Q: A tryptophan lies among leucines and lysines at this site on a DUF2493 domain-containing protein from the Terrabacteria group.

The target sequence is: MRIAVIGSRNLTVSDLGKYLPDTVTEIVSGGAKGIDLCAKEYALAHNITLKEFLPDYKKYGRSAPLHRNLEIIQYADMVIAFWDGTSHGTKYVIQECKKMQKPLRLFLWKAPDFSNE

The starting minibinder, 76 residues long, is: NEEEEKKKEFREFAKEVSEFLEELEKRPDLEEIIREEIKTFKKYLAYKAKNVKDPDKARDNTLIFLDVLLDMVKKQ

A model of the two together, with the target as the first chain:
């Protein structure tokens, strides 16, 4: 399966493998920091094919990240999202997955502004 | 005032959702990552109840989380 891994640039995940289905054949990400970097590092460490969709600011201007995320959602068989509960970019991905009926797993991840412990 | 009443309404809503999540968490058939997510969601709700700035947005986001969580439980 083609598995998209998305999340905020300020989040990390330490054990990405436990969230991935055993049938994963390709990891798809946006090529950014945070969760995207975790996905890249996991793919390289486990010899899994990595496909990165980078924003094309020349073509789309300020909407480039939105278009990039739509390409990711369309390309993947399933989306796994890590959301801090406030990120607008991740919220749009969640909403687009619902509209497309794209299989989605959503995990609420602690960000510094949400952690009181 | 109206804004403080909306924040109070959100705190009551968050409590109701948290109580629902406590019951959902008791299901023996949950995948461990989904059980962990329910615990995280309860912590998020406790934080937002104390610190809500925009209660309408907080309610909307809570409903989004809840809707996706229930779909994950159904499809697991």
């Amino acid at each position: 399966m083609r598995i998209a891994v998305i999340g905020s640039r300020n989040l990390t995940v330490s054990d990405l493998g436990k969230y991935l289905p055993d049938t994963v054949t390709e990891i798809v990400s946006g090529g950014a920091k945070g969760i995207d970097l975790c996905a890249k590092e996991y793919a390289l460490a486990h010899n899994i094919t990595l496909k990165e969709f980078l924003p094309d600011y020349k073509k789309y201007g300020r909407s480039a990240p939105l278009h990039r995320n739509l390409e990711i959602i369309q390309y993947a068989d399933m989306v796994i999202a890590f959301w801090d509960g406030t990120s607008h970019g991740t919220k749009y991905v969640i909403q687009e997955c619902k509209k497309m009926q794209k299989p989605l797993r959503l995990f609420l991840w602690k960000a510094p502004d949400f952690s009181n412990e | 005032n109206e804004e403080e009443e909306k924040k109070k309404e959100f705190r009551e809503f968050a409590k109701e959702v948290s109580e629902f999540l406590e019951e959902l968490e008791k299901r023996p058939d949950l995948e461990e990552i989904i059980r962990e997510e329910i615990k995280t969601f309860k912590k998020y709700l406790a934080y937002k109840a104390k610190n809500v700035k925009d209660p309408d947005k907080a309610r909307d986001n809570t409903l989004i989380f809840l809707d996706v969580l229930l779909d994950m439980v159904k499809k697991q």

How do they meet?

A: The structures and all effects on binding described here come from computation, not experiment. That tryptophan, the target's W83, and the nearby strand from L104 to L108 face the binder's third helix, which carries N61, F65, V68 and M72. The binder's second helix stretches from target K18 and Y19 past L108 to F114.

Q: What does N61E do in the first round?

A: Predicted affinity stays about the same. Binder N61 touches target W83 and hydrogen-bonds to K91 and the G85 backbone, whereas glutamate finds no lasting partner. The contacts do not explain why that loss is tolerated. The starting design remains the reference, the best design so far, on which each round builds.

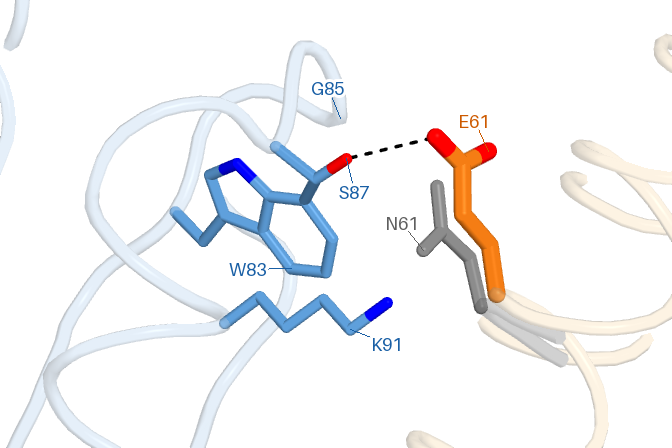
Binder change N61E is shown with the old side chain gray, the new one orange, and target W83, G85, S87 and K91 blue. Each close-up shows one of several predicted models, with close polar atoms joined by dashes; a bond that most other predictions lack is treated as absent in the text.

Q: What about E31D/I33V?

A: The pair is disfavored by the calculation and dropped. Aspartate keeps the binder loop's salt bridge to target R105, and valine in the second helix still meets target K18, Y19 and F107. Both side chains are shorter and may fit less snugly, but neither can be singled out.

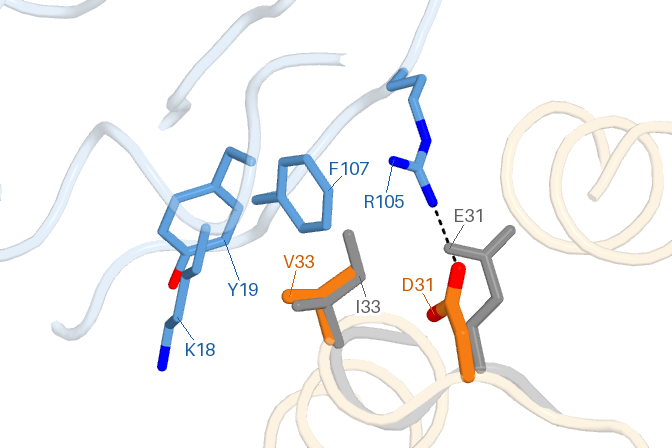
Binder changes I33V and E31D appear with target K18, Y19, R105 and F107.

Q: And I33A/Y47N?

A: Predicted affinity falls sharply. Alanine retains target Y19 and F107 but loses K18. Further along the second helix, binder Y47 rests against target F114, which asparagine only grazes. Removing nonpolar surface at both places is a plausible cause, and the reference stands.

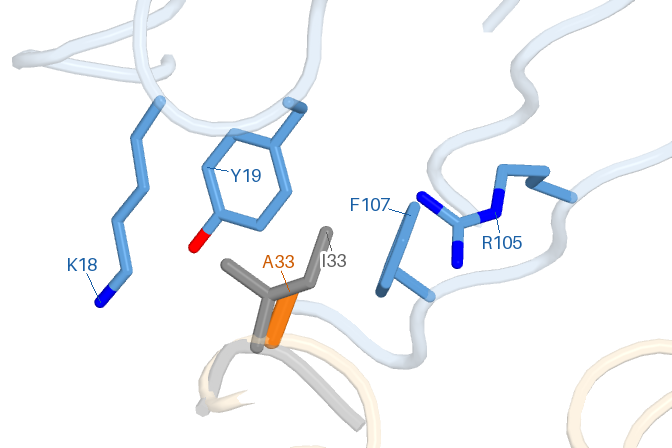
Binder change I33A is shown among target K18, Y19, R105 and F107.

Q: How does Y47Q/M72I fare?

A: The modelled interface deteriorates greatly, so neither change is kept. Glutamine hardly reaches target P112 and F114. Binder M72 lies along target R105, L106 and F107, while isoleucine meets only R105. New contacts from binder K48 to target F114 and E117 evidently do not compensate.

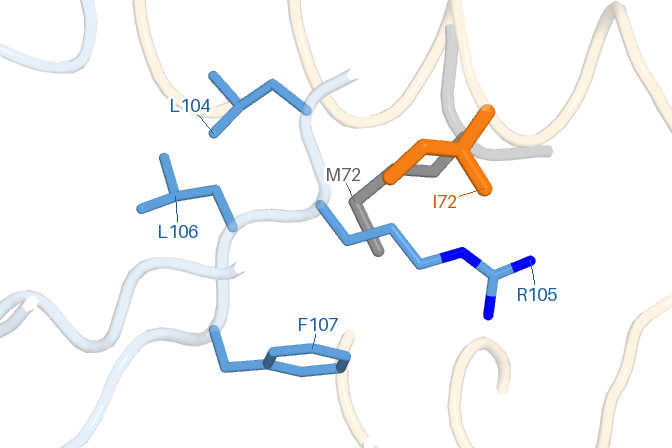
Binder change M72I faces the target's L104 through F107.

Q: What happens with F65V/M72L?

A: Predicted affinity is essentially level, leaving the reference in place. Valine keeps the phenylalanine's contacts with target W83, L106 and L108, but not G85, and leucine retains only target R105. Binder Y47 gains target S115, while binder E37 stops resting on target L108. Both changed positions seem to accept other hydrophobic residues, at least in this combination.

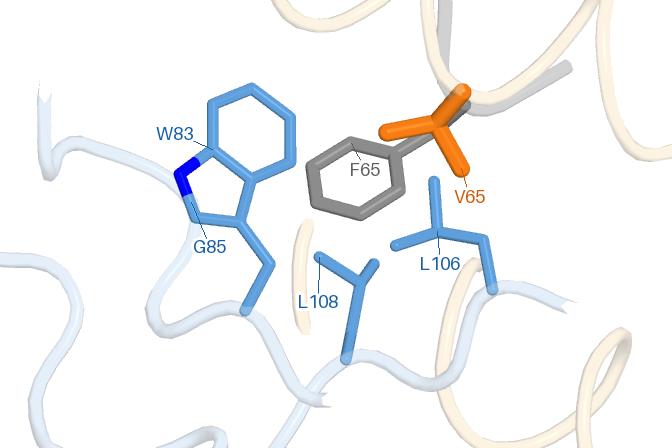
Binder change F65V appears beside target W83, G85, L106 and L108.

Q: What follows from E36F/K43E?

A: Predicted affinity decreases, and the pair is set aside. Binder E36 loses its salt bridge to target K18, and phenylalanine finds nothing steady in exchange. Binder position 43, also in the second helix, only skims the target loop around F114 with either residue. The lost charge pair is a likely contributor, though it is not isolated.

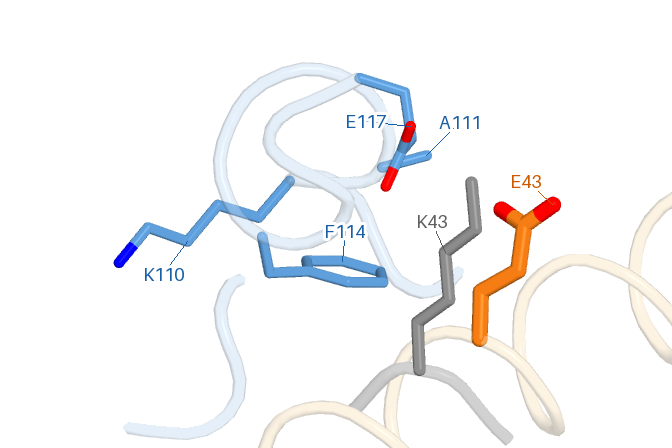
Binder change K43E is shown near target K110, A111, F114 and E117.

Q: And K43F alone?

A: The calculation has no real preference, so the reference stays. Phenylalanine settles against target K110 and F114, which the lysine merely brushes. Added contact evidently need not make a better interface.

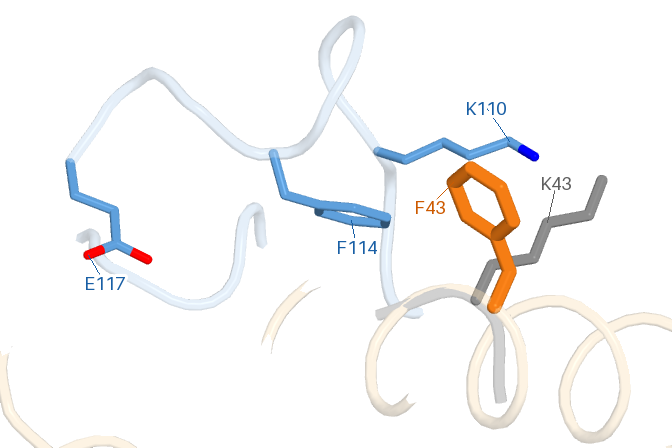
Binder change K43F appears with target K110, F114 and E117.

Q: What does T40Y do?

A: It is predicted to boost binding and becomes part of the reference. Threonine, midway along the binder's second helix, touches target L108. Tyrosine keeps that contact and extends to K110, while binder E37 gains a salt bridge to the same lysine. The larger ring probably covers more of the place where the target's strand turns into a loop.

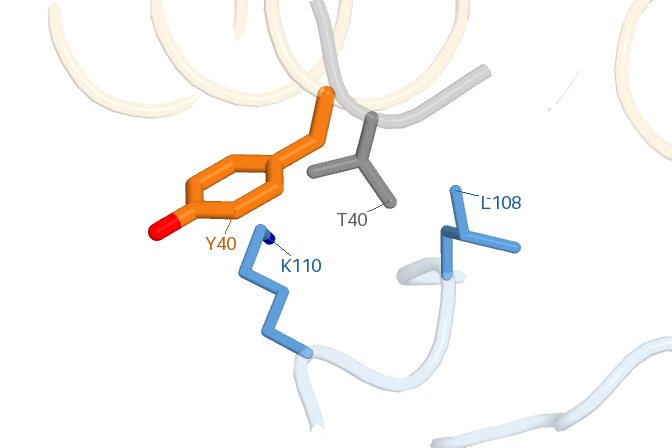
Binder change T40Y is shown with target L108 and K110.

Q: How does M72Q compare with that new reference?

A: Predicted affinity falls steeply, and methionine stays. Glutamine keeps target R105 but gives up L106 and F107, and the bridge from binder E37 to target K110 disappears. Leucine loses the same strand contacts in F65V/M72L without an overall penalty, so the likelier problem is a polar amide beside nonpolar residues.

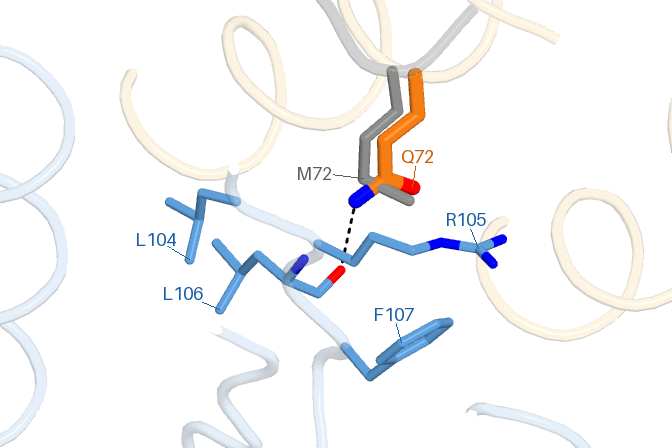
Binder change M72Q lies beside target L104, R105, L106 and F107.

Q: What about E37Q/F65Y?

A: The modelled interface improves, and both changes join T40Y in the reference. Like glutamate, binder Q37 lies against target F107 and L108 and hydrogen-bonds to the L108 backbone, but it lacks the K110 salt bridge. Binder Y65 keeps target L106 and L108 while leaving W83 and G85. These losses do not explain the gain, and neither change can take sole credit.

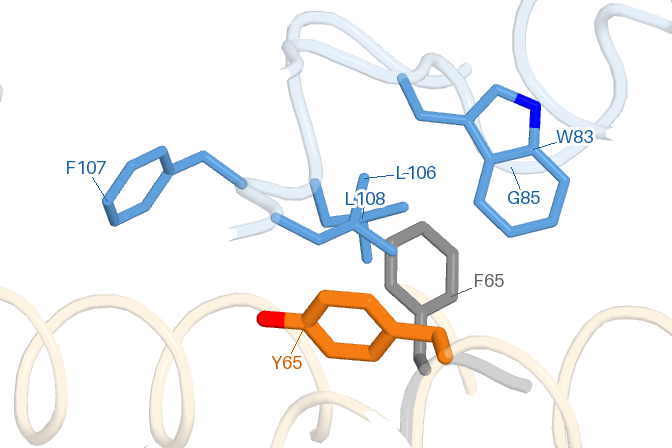
Binder change F65Y is shown among target W83, G85, L106, F107 and L108.

Q: What does M72Q do in this background?

A: It is strongly disfavored by the calculation and is not kept. Glutamine again holds only target R105. Binder I33 also loses target K18, binder Q37 no longer rests on target L108, and binder Y40 loses a hydrogen bond it makes to the target's A111 backbone in this reference. The disturbance seems to reach the neighboring helix.

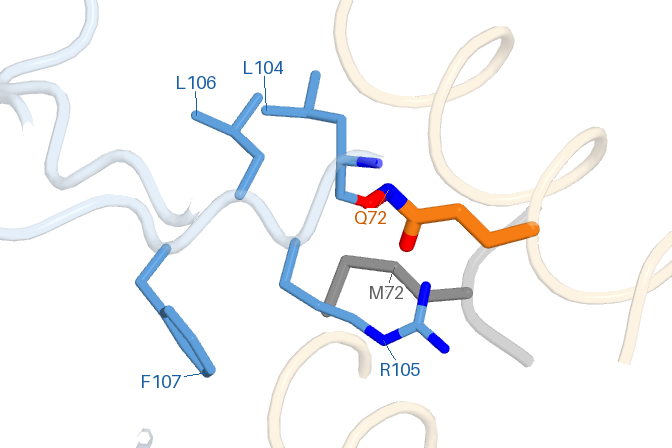
Binder change M72Q appears along the target stretch from L104 to F107.

Q: And F41L?

A: Predicted affinity decreases greatly, so phenylalanine remains. Binder F41, in the second helix, leans on target L108, which leucine scarcely reaches. The bond from binder Y40 to the target's A111 backbone also goes. The ring may both cover L108 and brace its own helix.

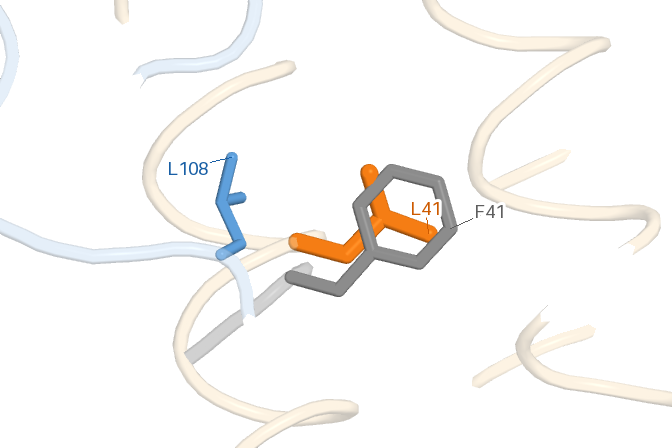
Binder change F41L is shown next to target L108.

Q: How does I64T turn out?

A: Predicted affinity hardly moves, and the reference holds. Binder I64, in the third helix, contacts target W83, K91 and I94; threonine keeps W83 and I94. Meanwhile, binder Y44 comes against target G85 and hydrogen-bonds to its backbone, which may offset the loss.

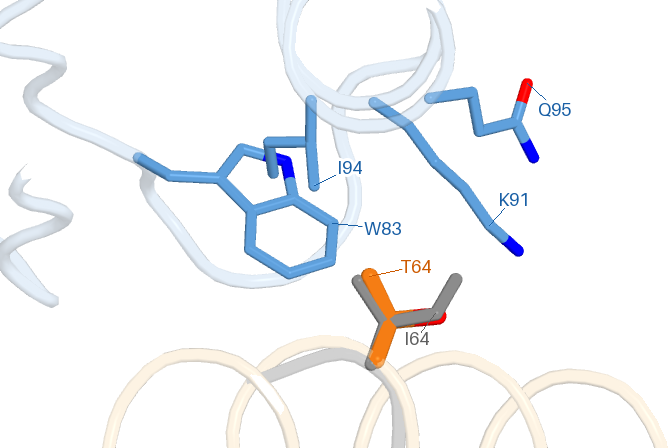
Binder change I64T appears among target W83, K91, I94 and Q95.

Q: What comes of Y65V?

A: The modelled interface is about as good as before, and tyrosine stays. Valine touches target W83 in place of L106 and L108, and binder I64 loses target I94. Together with the earlier valine round, this suggests that binder position 65 does not require a ring.

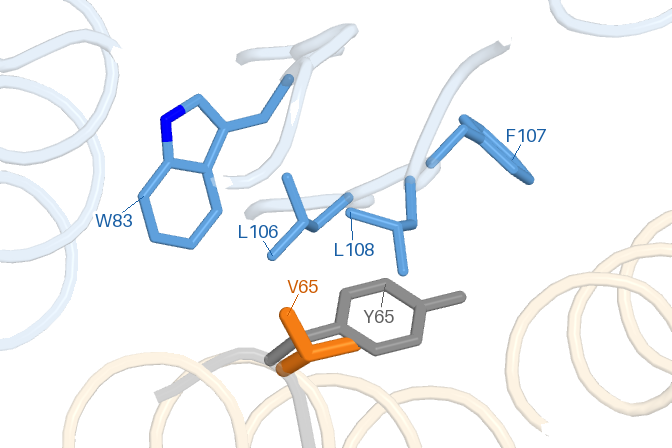
Binder change Y65V is shown with target W83, L106, F107 and L108.

Q: What about K57E/M72Q?

A: The pair is predicted to diminish binding greatly and is discarded. Binder K57, in the third helix, has no stable partner, whereas glutamate hydrogen-bonds to target H88. Binder Q72 trades methionine's packing along the strand for a hydrogen bond to the target's L106 backbone. Given its effect alone, M72Q probably drives the result despite these new bonds.

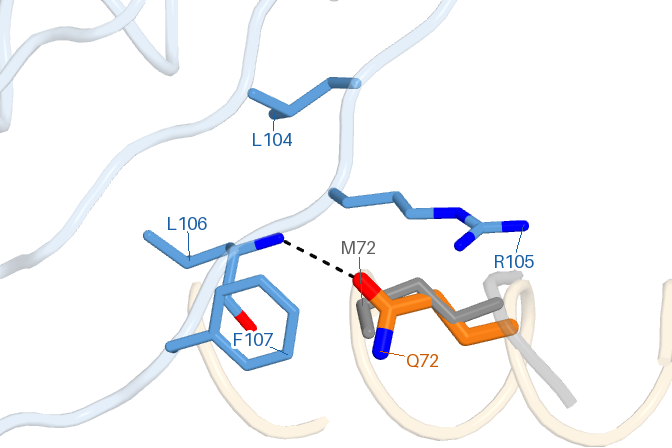
Binder change M72Q is drawn against target L104, R105, L106 and F107.

Q: And Y40T/K48R?

A: Predicted affinity is roughly unchanged, and the reference is retained. Here binder Y40 touches target L108, W109 and F114 and hydrogen-bonds to the K110 and A111 backbone; threonine keeps only L108. Binder R48 just grazes target D84 and T86, much as lysine grazes T86. New hydrogen bonds from binder Y44 and Y47 to the target backbone at G85 and D113, respectively, may compensate, so tyrosine's advantage appears to depend on context.

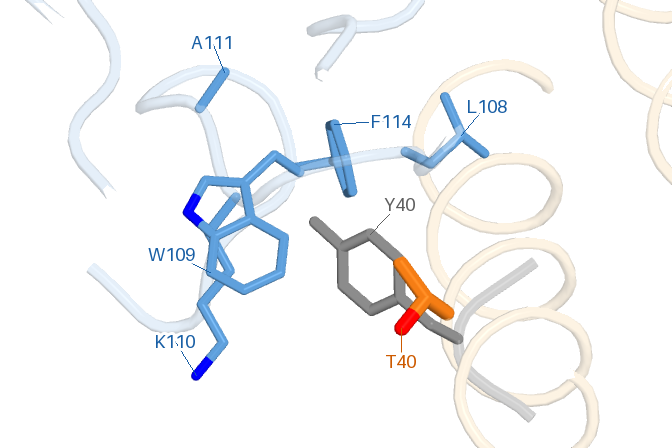
Binder change Y40T appears beside target L108, W109, K110, A111 and F114.

Q: What does Y40T/M72Q give?

A: The modelled interface deteriorates severely, and neither change is carried forward. Threonine touches target L108 and F114 but lacks tyrosine's backbone bonds. Glutamine meets target R105 and bonds to the L106 backbone, without methionine's nonpolar contact with L106 and F107. Since Y40T is tolerated alongside K48R, M72Q is the likelier cause.

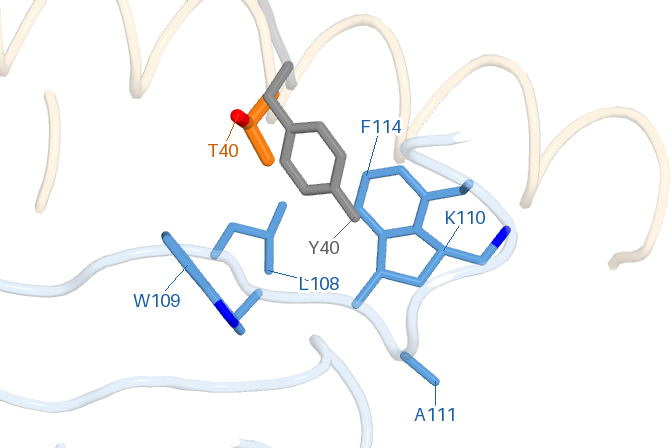
Binder change Y40T is shown with the target's L108 through A111 and F114.

Q: How about D60S/M72Q?

A: Predicted affinity falls far below that of the reference, which stays. Binder D60, in the third helix, pairs with target K91 in the starting design but has no steady partner by now, and serine only brushes that lysine. Glutamine again touches target R105 and bonds to the L106 backbone while losing F107. That hydrogen bond seems a poor substitute for hydrophobic cover.

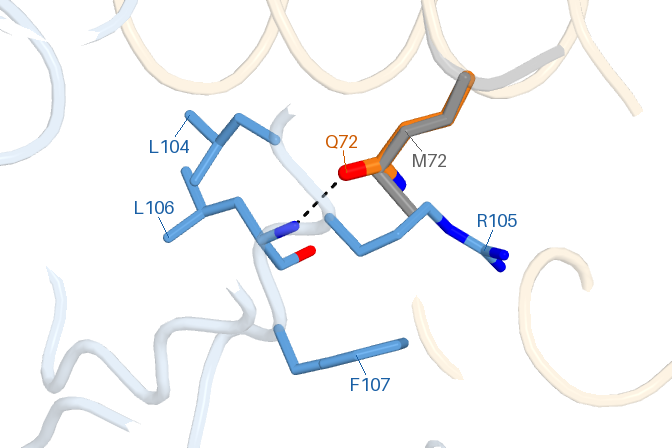
Binder change M72Q sits opposite the target's L104 through F107.

Q: What does N61D do?

A: It is disfavored by the calculation, so asparagine remains. Aspartate keeps target W83 and forms a salt bridge with K91, but loses G85 and the hydrogen bond to its backbone. Binder Y40 loses its bond to target A111, while binder Y44 and K57 gain bonds to the target's G85 and T86 backbone. Glutamate also gives up G85 in the starting background, at no clear cost, so that loss is an incomplete explanation. Perhaps the shorter aspartate holds its charge in a partly buried spot that glutamate escapes.

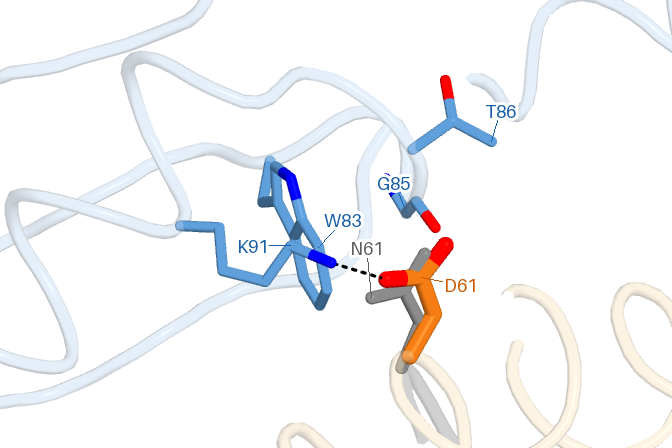
Binder change N61D appears with target W83, G85, T86 and K91.

Q: Which design comes out best overall?

A: The one carrying E37Q/T40Y/F65Y. Its predicted affinity rises far above that of the start, and its interface is modelled with confidence.

Its sequence is: NEEEEKKKEFREFAKEVSEFLEELEKRPDLEEIIREQIKYFKKYLAYKAKNVKDPDKARDNTLIYLDVLLDMVKKQ

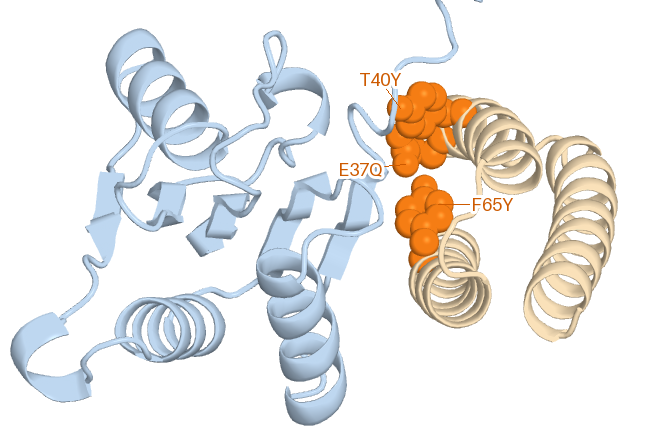
The whole final complex shows the target in pale blue and the binder in pale orange, with the side chains changed by E37Q/T40Y/F65Y as orange spheres.

Q: What does this target want from a binder?

A: The predictions favor hydrophobic cover along the target strand from L104 to L108. The clearest preferences are binder F41 against target L108 and a nonpolar residue at binder position 72, where methionine spans target R105 to F107 and leucine is tolerated in one pairing. Tyrosine at binder position 40 extends that cover toward the target's loop, although its benefit depends on the background. Binder Q37, bonded to the strand's backbone, and Y65 are favored as a pair.

Paired changes suggest, less firmly, keeping a full-sized hydrophobic residue at binder position 33, a ring at 47 against target F114, and an acid at 36 opposite target K18. Binder positions 43, 64 and 65 appear more permissive. The predictions argue against glutamine at binder position 72, leucine at 41 and aspartate at 61, and against expecting extra hydrogen bonds to replace nonpolar contact with the strand.